Mutating a minibinder against a tail tube protein

The target is the tail tube GTA-gp10-like protein from Hyphomicrobiales.

Target sequence: MSTLSVNGARGEVALRVGGVDLVIAAEIGRLAAVSTALECKSFIDLYQRLLGAEVAATMAAIQHLTVKGDAGQAVQELRLTDFTACKNAFTAALMHHVGEDAGKDAAVKEGETATKKSPSPSETG

Starting binder sequence: SNSSEELRAEIELRRSNAEALEIGLEDLEEKKRRSKSPEARERIARFQRHGRAAYEDHRSFLDAA

The predicted pose of the binder on its target:
């Protein structure tokens, strides 16, 4: 039974930290805020830290990815036993965001010279 | 009892997250199939590994409950 409504179509994911119910979403602006707070070098760095259950990354993600619920209280109640639940929720939220990026946010910022693929020459690396 | 309510809440939360992960894993598989970049495919595969691990964690709990 959820106490907060969760809009799965927008990539919202339920998360409970301690006794606090939250809804999180990995929207690009929120991810940017987490990345800035953690001084990440790249999006891959951000993902790795969130999925690696780092303490600072977990706290920043709770603060910035929460769209419903009391994120501040959740951070105060965060315990080591909550980290797996957080990691799993972040994973679910990130996967939904990545799945939605295929033809929308990450690729359409400018009319790429290559119509279908990133303008990467196929580096055979 | 309170314990029963907490268990039901956890079951529902984990079911919801497992469903989101399942959908996400399917979307990533299709995106990987469409991707021609080896780097992009490997990035997607790494996400799938984390997603499967998270999914299995939820399933382990749900199966035991």
């Amino acid at each position: 039974m959820s106490t907060l409504s969760v809009n799965g179509a927008r990539g919202e994911v339920a998360l409970r930290v301690g006794g606090v119910d939250l809804v999180i979403a990995a929207e690009i602006g929120r991810l940017a805020a987490v990345s800035t707070a953690l001084e990440c070098k790249s999006f891959i760095d951000l993902y790795q830290r969130l999925l690696g259950a780092e303490v600072a990354a977990t706290m920043a993600a709770i603060q910035h990815l929460t769209v419903k619920g009391d994120a501040g209280q959740a951070v105060q109640e965060l315990r080591l036993t909550d980290f797996t639940a957080c990691k799993n929720a972040f994973t679910a939220a990130l996967m939904h965001h990545v799945g939605e990026d295929a033809g929308k946010d990450a690729a359409v910022k400018e009319g790429e010279t290559a119509t279908k693929k990133s303008p990467s020459p196929s580096e055979t690396g | 009892s309170n314990s029963s309510e907490e268990l039901r809440a956890e079951i529902e939360l984990r079911r919801s997250n497992a469903e989101a992960l399942e959908i996400g894993l399917e979307d990533l598989e299709e995106k990987k199939r469409r991707s021609k970049s080896p780097e992009a495919r490997e990035r997607i595969a790494r996400f799938q590994r984390h997603g499967r691990a998270a999914y299995e964690d939820h399933r382990s709990f749900l199966d035991a409950a």

All structures and outcomes here are computed, so they are predictions of binding and not measurements.

Round 1 makes A40R and G51A in the binder's second helix. A40 has no lasting contact with the target, while G51 grazes target T91 and M95. The pair outperforms the starting design in silico and becomes the baseline. R40 now brushes target G99 and D101, and A51 keeps the same light contacts. The binder settles differently, its F47 gaining target T91 and its L25 leaving target M95. Alanine may steady the helix and arginine may suit the acidic D101, but their effects cannot be separated.

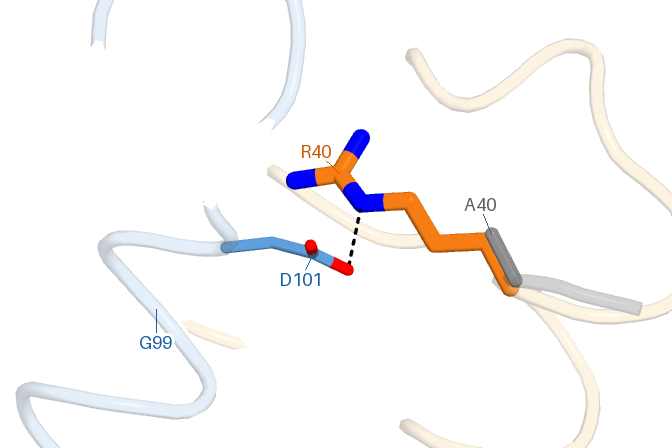
Binder A40R near target G99 and D101, with the old side chain gray, the new one orange and target residues blue. These views use one predicted model apiece and draw its polar contacts as dashes; the text follows the consensus of the predictions, so the two can differ.

Round 2 combines G24A in the first helix with R43I and A53V in the second. G24 lies lightly against target M95, R43 forms a salt bridge with target D101, and A53 is off the interface. The result is computed to be strongly unfavorable, and the model cannot place the binder reliably. A methyl group at 24 may crowd M95, and the β-branched isoleucine and valine are less suited to helices than the residues they replace.

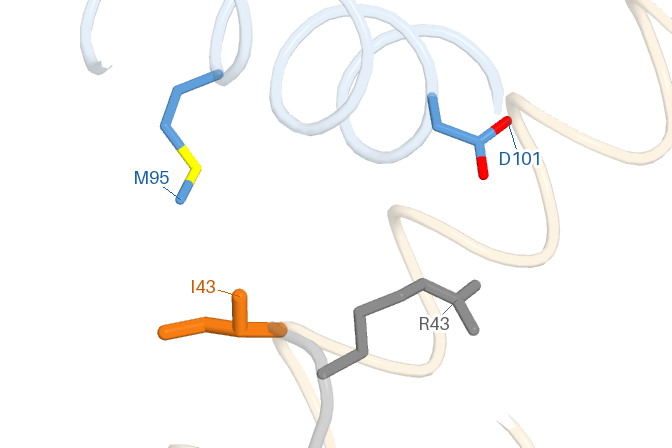
Binder R43I, with target M95 and D101.

Round 3 tries L28I and A53T. Binder L28, in the first helix, rests against target V98, while A53 has no stable partner. This variant is far inferior by the score and has no dependable binding geometry. Both mutations put a branch next to the backbone, which could weaken the helices or, at 28, spoil the fit against the target's loop.

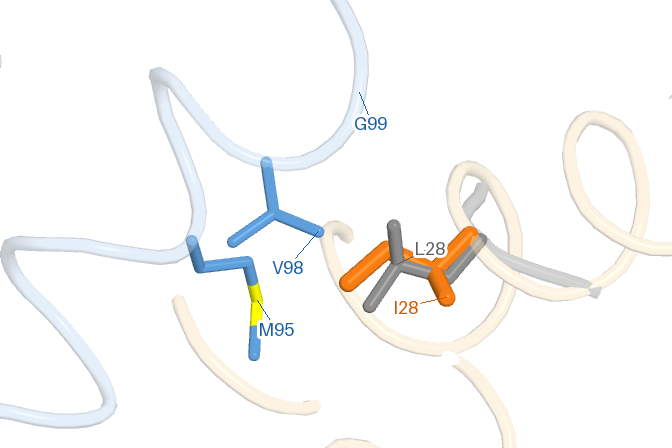
Binder L28I beside target M95, V98 and G99.

Round 4 introduces A20V and E26A in the first helix. A20 just reaches target M95, and E26 makes no regular contact. Together they are expected to enhance affinity greatly, and both are carried forward. The binder repositions, with V20 lightly touching target A92 as well as M95, while A26 stays off the interface. Valine may fill a small nonpolar gap, though such modest contacts do not fully explain so large a gain.

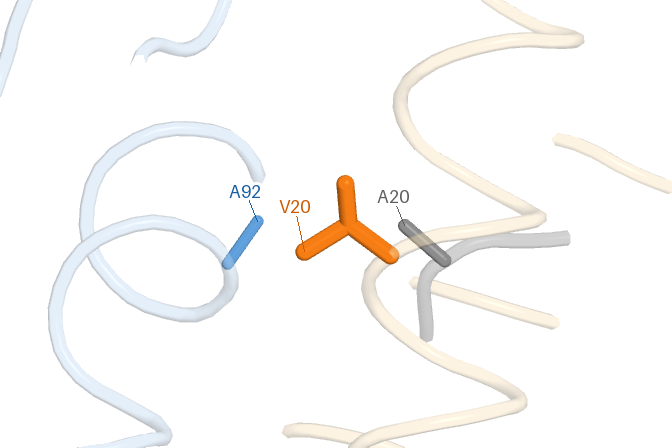
Binder A20V next to target A92.

Round 5 makes L28M, R40K and A54I. In the baseline, these binder positions lie against target V98, A102 and N88, respectively. The variant underperforms badly in silico. In its altered pose, M28 meets target M95 and V98, K40 hydrogen-bonds to the backbone of target G99, and I54 reaches target T91 as well as N88. Binder L25 regains M95, but binder D57 loses its hydrogen bond to N88. The bulkier residue at 54 may push that end of the helix out of place. Added contacts need not make a better interface.

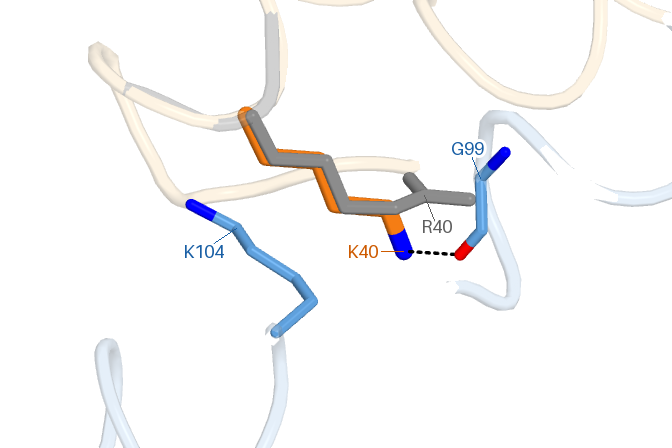
Binder R40K with target G99 and K104, the old binder superimposed on the new pose.

Round 6 pairs R40F with D57H, both in the second helix. R40 leans on target A102, and D57 hydrogen-bonds to target N88. The mutations are expected to reduce affinity sharply, and no credible complex emerges. Histidine may be unable to reproduce the aspartate's hydrogen bond, and phenylalanine seems a poor match for the polar, acidic stretch near position 40.

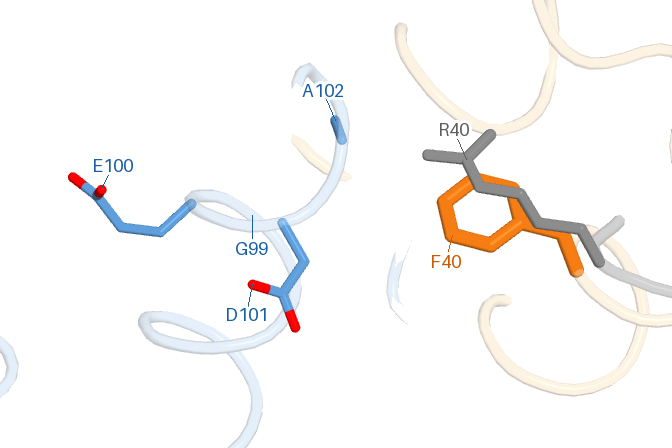
Binder R40F near target G99, E100, D101 and A102.

Round 7 brings R43E, F47P and A51L to the second helix. R43 contacts target I44, F47 nestles among target L51, T91, L94, M95 and V98, and A51 skims T91 and M95. The combination is computed to be highly unfavorable, leaving the binder's placement uncertain. Proline is the natural suspect, since it removes the central aromatic ring and interrupts the helix's backbone hydrogen bonds. Leucine at 51 may also be too large.

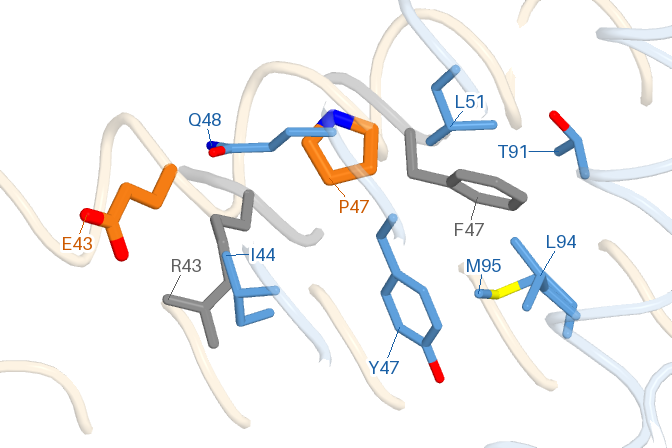
Binder F47P and R43E, with target I44, Y47, Q48, L51, T91, L94 and M95.

Round 8 makes R8A, R14H and E30R at first-helix positions that have no persistent contact with the target. The variant is superior by the score and becomes the baseline. The new residues stay off the interface too, so contacts do not explain the gain. An effect on the binder's own helix or charge distribution is possible.

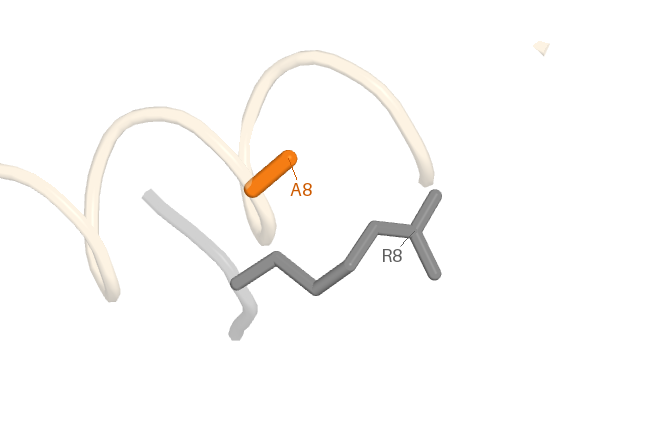
Binder R8A, with no target residue close enough to be drawn.

Round 9 tests V20M, L28V and K31Q along the first helix. V20 grazes target E12, V13, A92 and M95, and L28 sits against target M95 and V98. K31 lies on target G99 and forms a salt bridge with target E100. The variant falls far below the baseline in silico, with no trustworthy pose. Methionine may overfill the space at 20, valine shortens the reach at 28, and glutamine lacks the charge that pairs with E100.

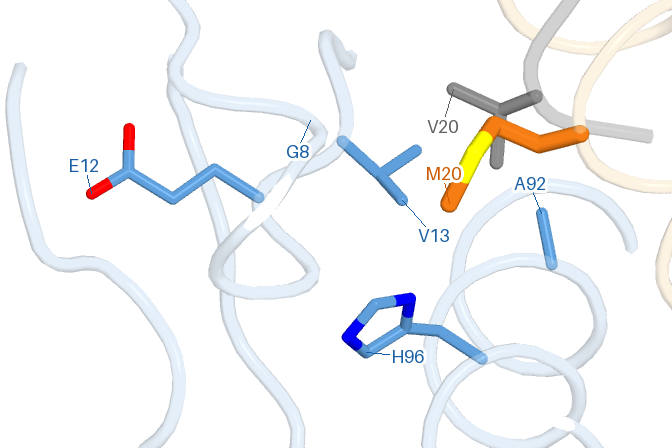
Binder V20M among target G8, E12, V13, A92 and H96.

Round 10 combines E5K, R43E and F47Y. E5 is off the interface, R43 touches target I44 and pairs with target D101, and F47 occupies the largely hydrophobic patch around target L94. The set is computed to be favorable and is carried forward. Binder Y47 keeps the phenylalanine's contacts, adds the target's own Y47, and hydrogen-bonds to the backbone of target T91. E43 retains I44 without the salt bridge, and K5 makes no lasting contact. Binder K31 trades its G99 contact for hydrogen bonds to the backbone of target H96 and V98, while binder I44 takes up G99. The tyrosine hydroxyl plausibly anchors a ring that already fits.

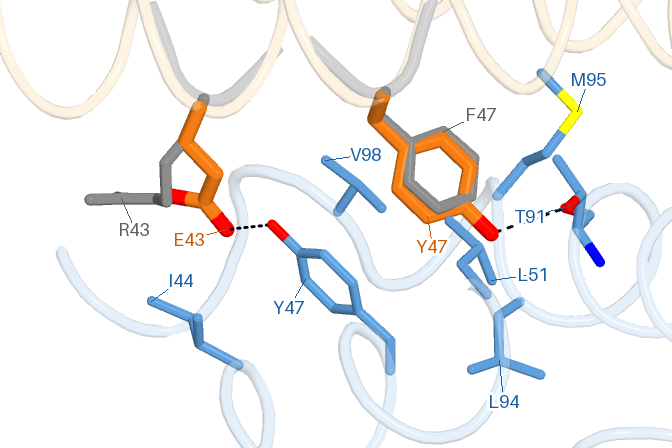
Binder F47Y and R43E, with target I44, Y47, L51, T91, L94, M95 and V98.

Round 11 makes Y47T and A51E. Binder Y47 fills the hydrophobic patch and bonds to the backbone of target T91, while A51 sits just within reach of T91 and M95. A steep reduction in affinity is expected, and the model finds no convincing way to dock the binder. Threonine has a hydroxyl but lacks tyrosine's reach and broad surface, and glutamate probably forces a charge into a tight, mostly nonpolar space.

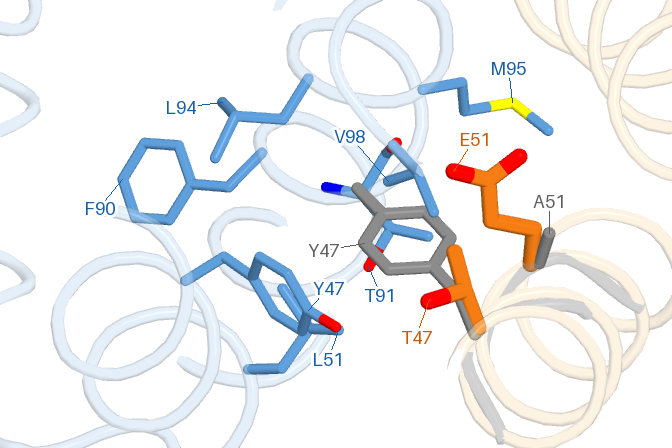
Binder Y47T and A51E, overlaid on the earlier design's pose, with target Y47, L51, F90, T91, L94, M95 and V98.

Round 12 applies E43R and Y47F, restoring two earlier residues while keeping K5. Binder E43 touches target I44, and binder Y47 provides both ring contacts and the bond to target T91. The reversal is inferior by the score. R43 still meets I44, but F47 loses the hydrogen bond and the contact with target Y47. Binder K31 gives up its backbone bonds and returns to target G99, which binder I44 leaves. This supports E43 and Y47 as a pair, with the hydroxyl the likelier contributor.

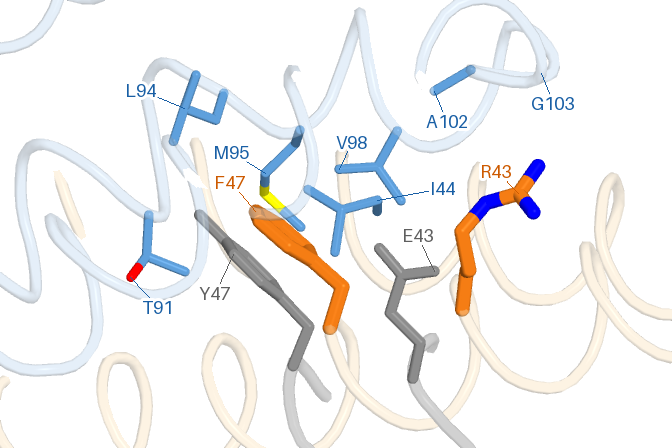
Binder Y47F and E43R, with target I44, T91, L94, M95, V98, A102 and G103.

Round 13 tries V20R and R40V. Binder V20 is loosely surrounded by target G8, E12, V13, A92 and M95, and R40 rests on target G99. The pair is computed to be very unfavorable, and the binding mode is unresolved. Although E12 offers an opposite charge, arginine is probably too long for the space at 20. Valine at 40 may also fall short of the target's loop.

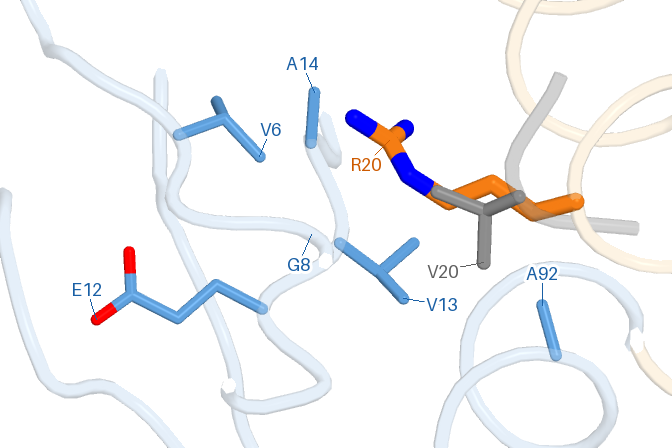
Binder V20R amid target V6, G8, E12, V13, A14 and A92.

Round 14 introduces A9Y, L13K and G24Q in the first helix. A9 brushes target T3 and R16, L13 lies across target strand residues A14 and L15, and G24 grazes target M95. This variant underperforms by a wide margin in silico and cannot be positioned with confidence. Lysine puts a charge on a nonpolar contact, while the other mutations add bulk where there may be little room.

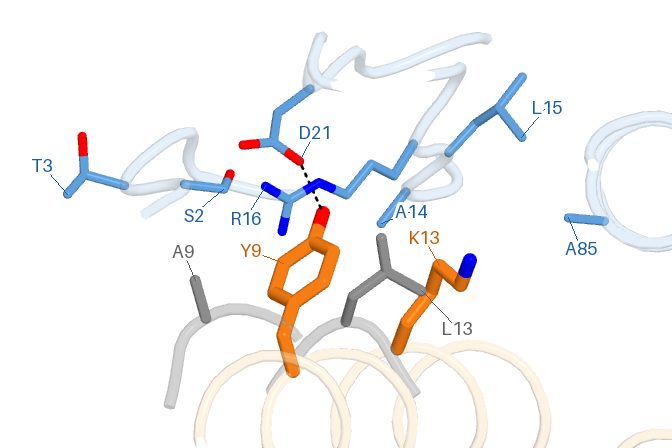
Binder L13K and A9Y, with target S2, T3, A14, L15, R16, D21 and A85.

Round 15 makes N17F, G24F and A54L. Binder N17 hydrogen-bonds to the backbone of target A14, G24 is close to target M95, and A54 sits against target N88. The mutations are expected to reduce affinity severely, and no reliable arrangement is found. Phenylalanine cannot replace the asparagine's hydrogen bond, and larger side chains at 24 and 54 probably hold the binder away from the target's helix.

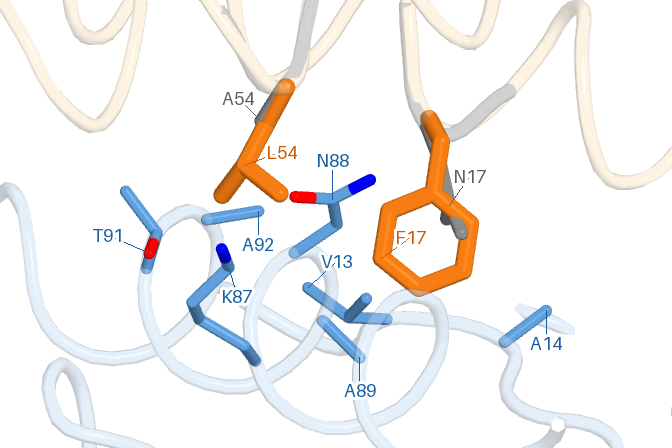
Binder N17F and A54L, overlaid on the earlier design's pose, with target V13, A14, K87, N88, A89, T91 and A92.

Round 16 pairs V20N with L21V. Binder V20 sits in the gap bordered by target V13 and A92, and L21 covers target A92 and M95. By the score the variant is much inferior, and its pose is doubtful. Asparagine is near valine in size but polar, and the shorter residue at 21 may leave M95 poorly covered. Either could weaken this hydrophobic cluster.

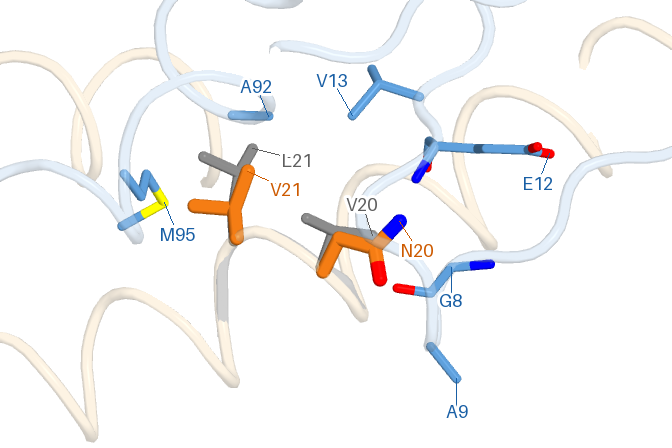
Binder V20N and L21V, overlaid on the earlier design's pose, with target G8, A9, E12, V13, A92 and M95.

Round 17 tests A51L and A54G in the second helix. A51 lightly meets target T91 and M95, and A54 abuts target N88. The computed effect is strongly unfavorable, with no well-defined complex. Leucine likely crowds the target's helix, while glycine removes a contacting methyl group and makes the binder's helix more flexible.

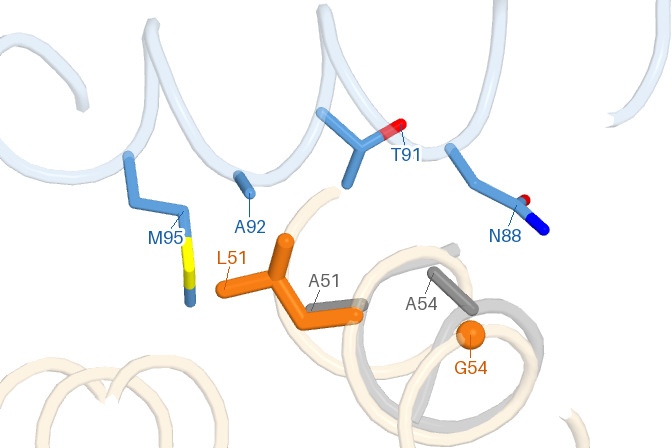
Binder A51L and A54G, overlaid on the earlier design's pose, with target N88, T91, A92 and M95.

The best design is the one from round 10, carrying E5K, R8A, R14H, A20V, E26A, E30R, A40R, R43E, F47Y and G51A. It far outperforms the starting design in silico, and its interface is predicted with confidence.

Final binder sequence: SNSSKELAAEIELHRSNAEVLEIGLADLERKKRRSKSPERREEIARYQRHARAAYEDHRSFLDAA

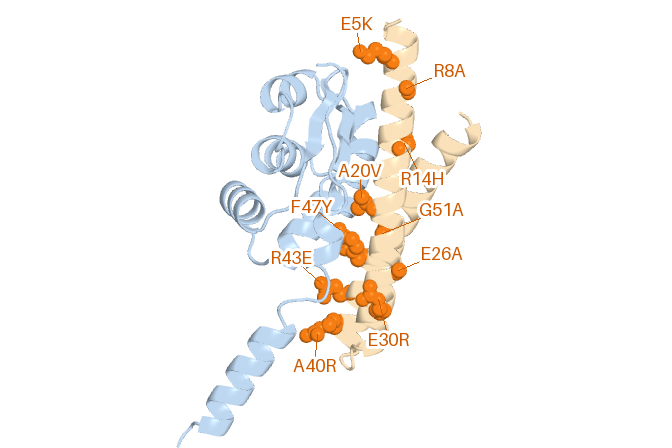
The final complex, with the target pale blue, the binder pale orange and the side chains that differ from the start shown as orange spheres.

The predictions favor a binder whose two helices fit closely around the target's helix from N88 to H96. At the center, binder position 47 needs an aromatic ring against target Y47, L51, T91, L94, M95 and V98. Tyrosine, which also bonds to the T91 backbone, does best there, in company with E43 against target I44. Binder L21 and L28 cover target A92, M95 and V98, L13 covers target A14 and L15, and H50 adjoins target L51.

Polar side chains secure the edges in the favored model. Binder N17 bonds to the backbone of target A14, D57 to target N88, and K31 to the backbone of target H96 and V98 while pairing with E100. Binder R40 and I44 rest on target G99.

Where the chains approach closely, the predictions favor small residues in the binder: valine at 20, glycine at 24, and alanine at 51 and 54. They argue against bulk or charge at these positions, proline or threonine at 47, β-branched residues at 28 and 53, and loss of the polar side chains at 17, 31 and 57. Because the mutations were tested in groups, these preferences at single positions remain inferences.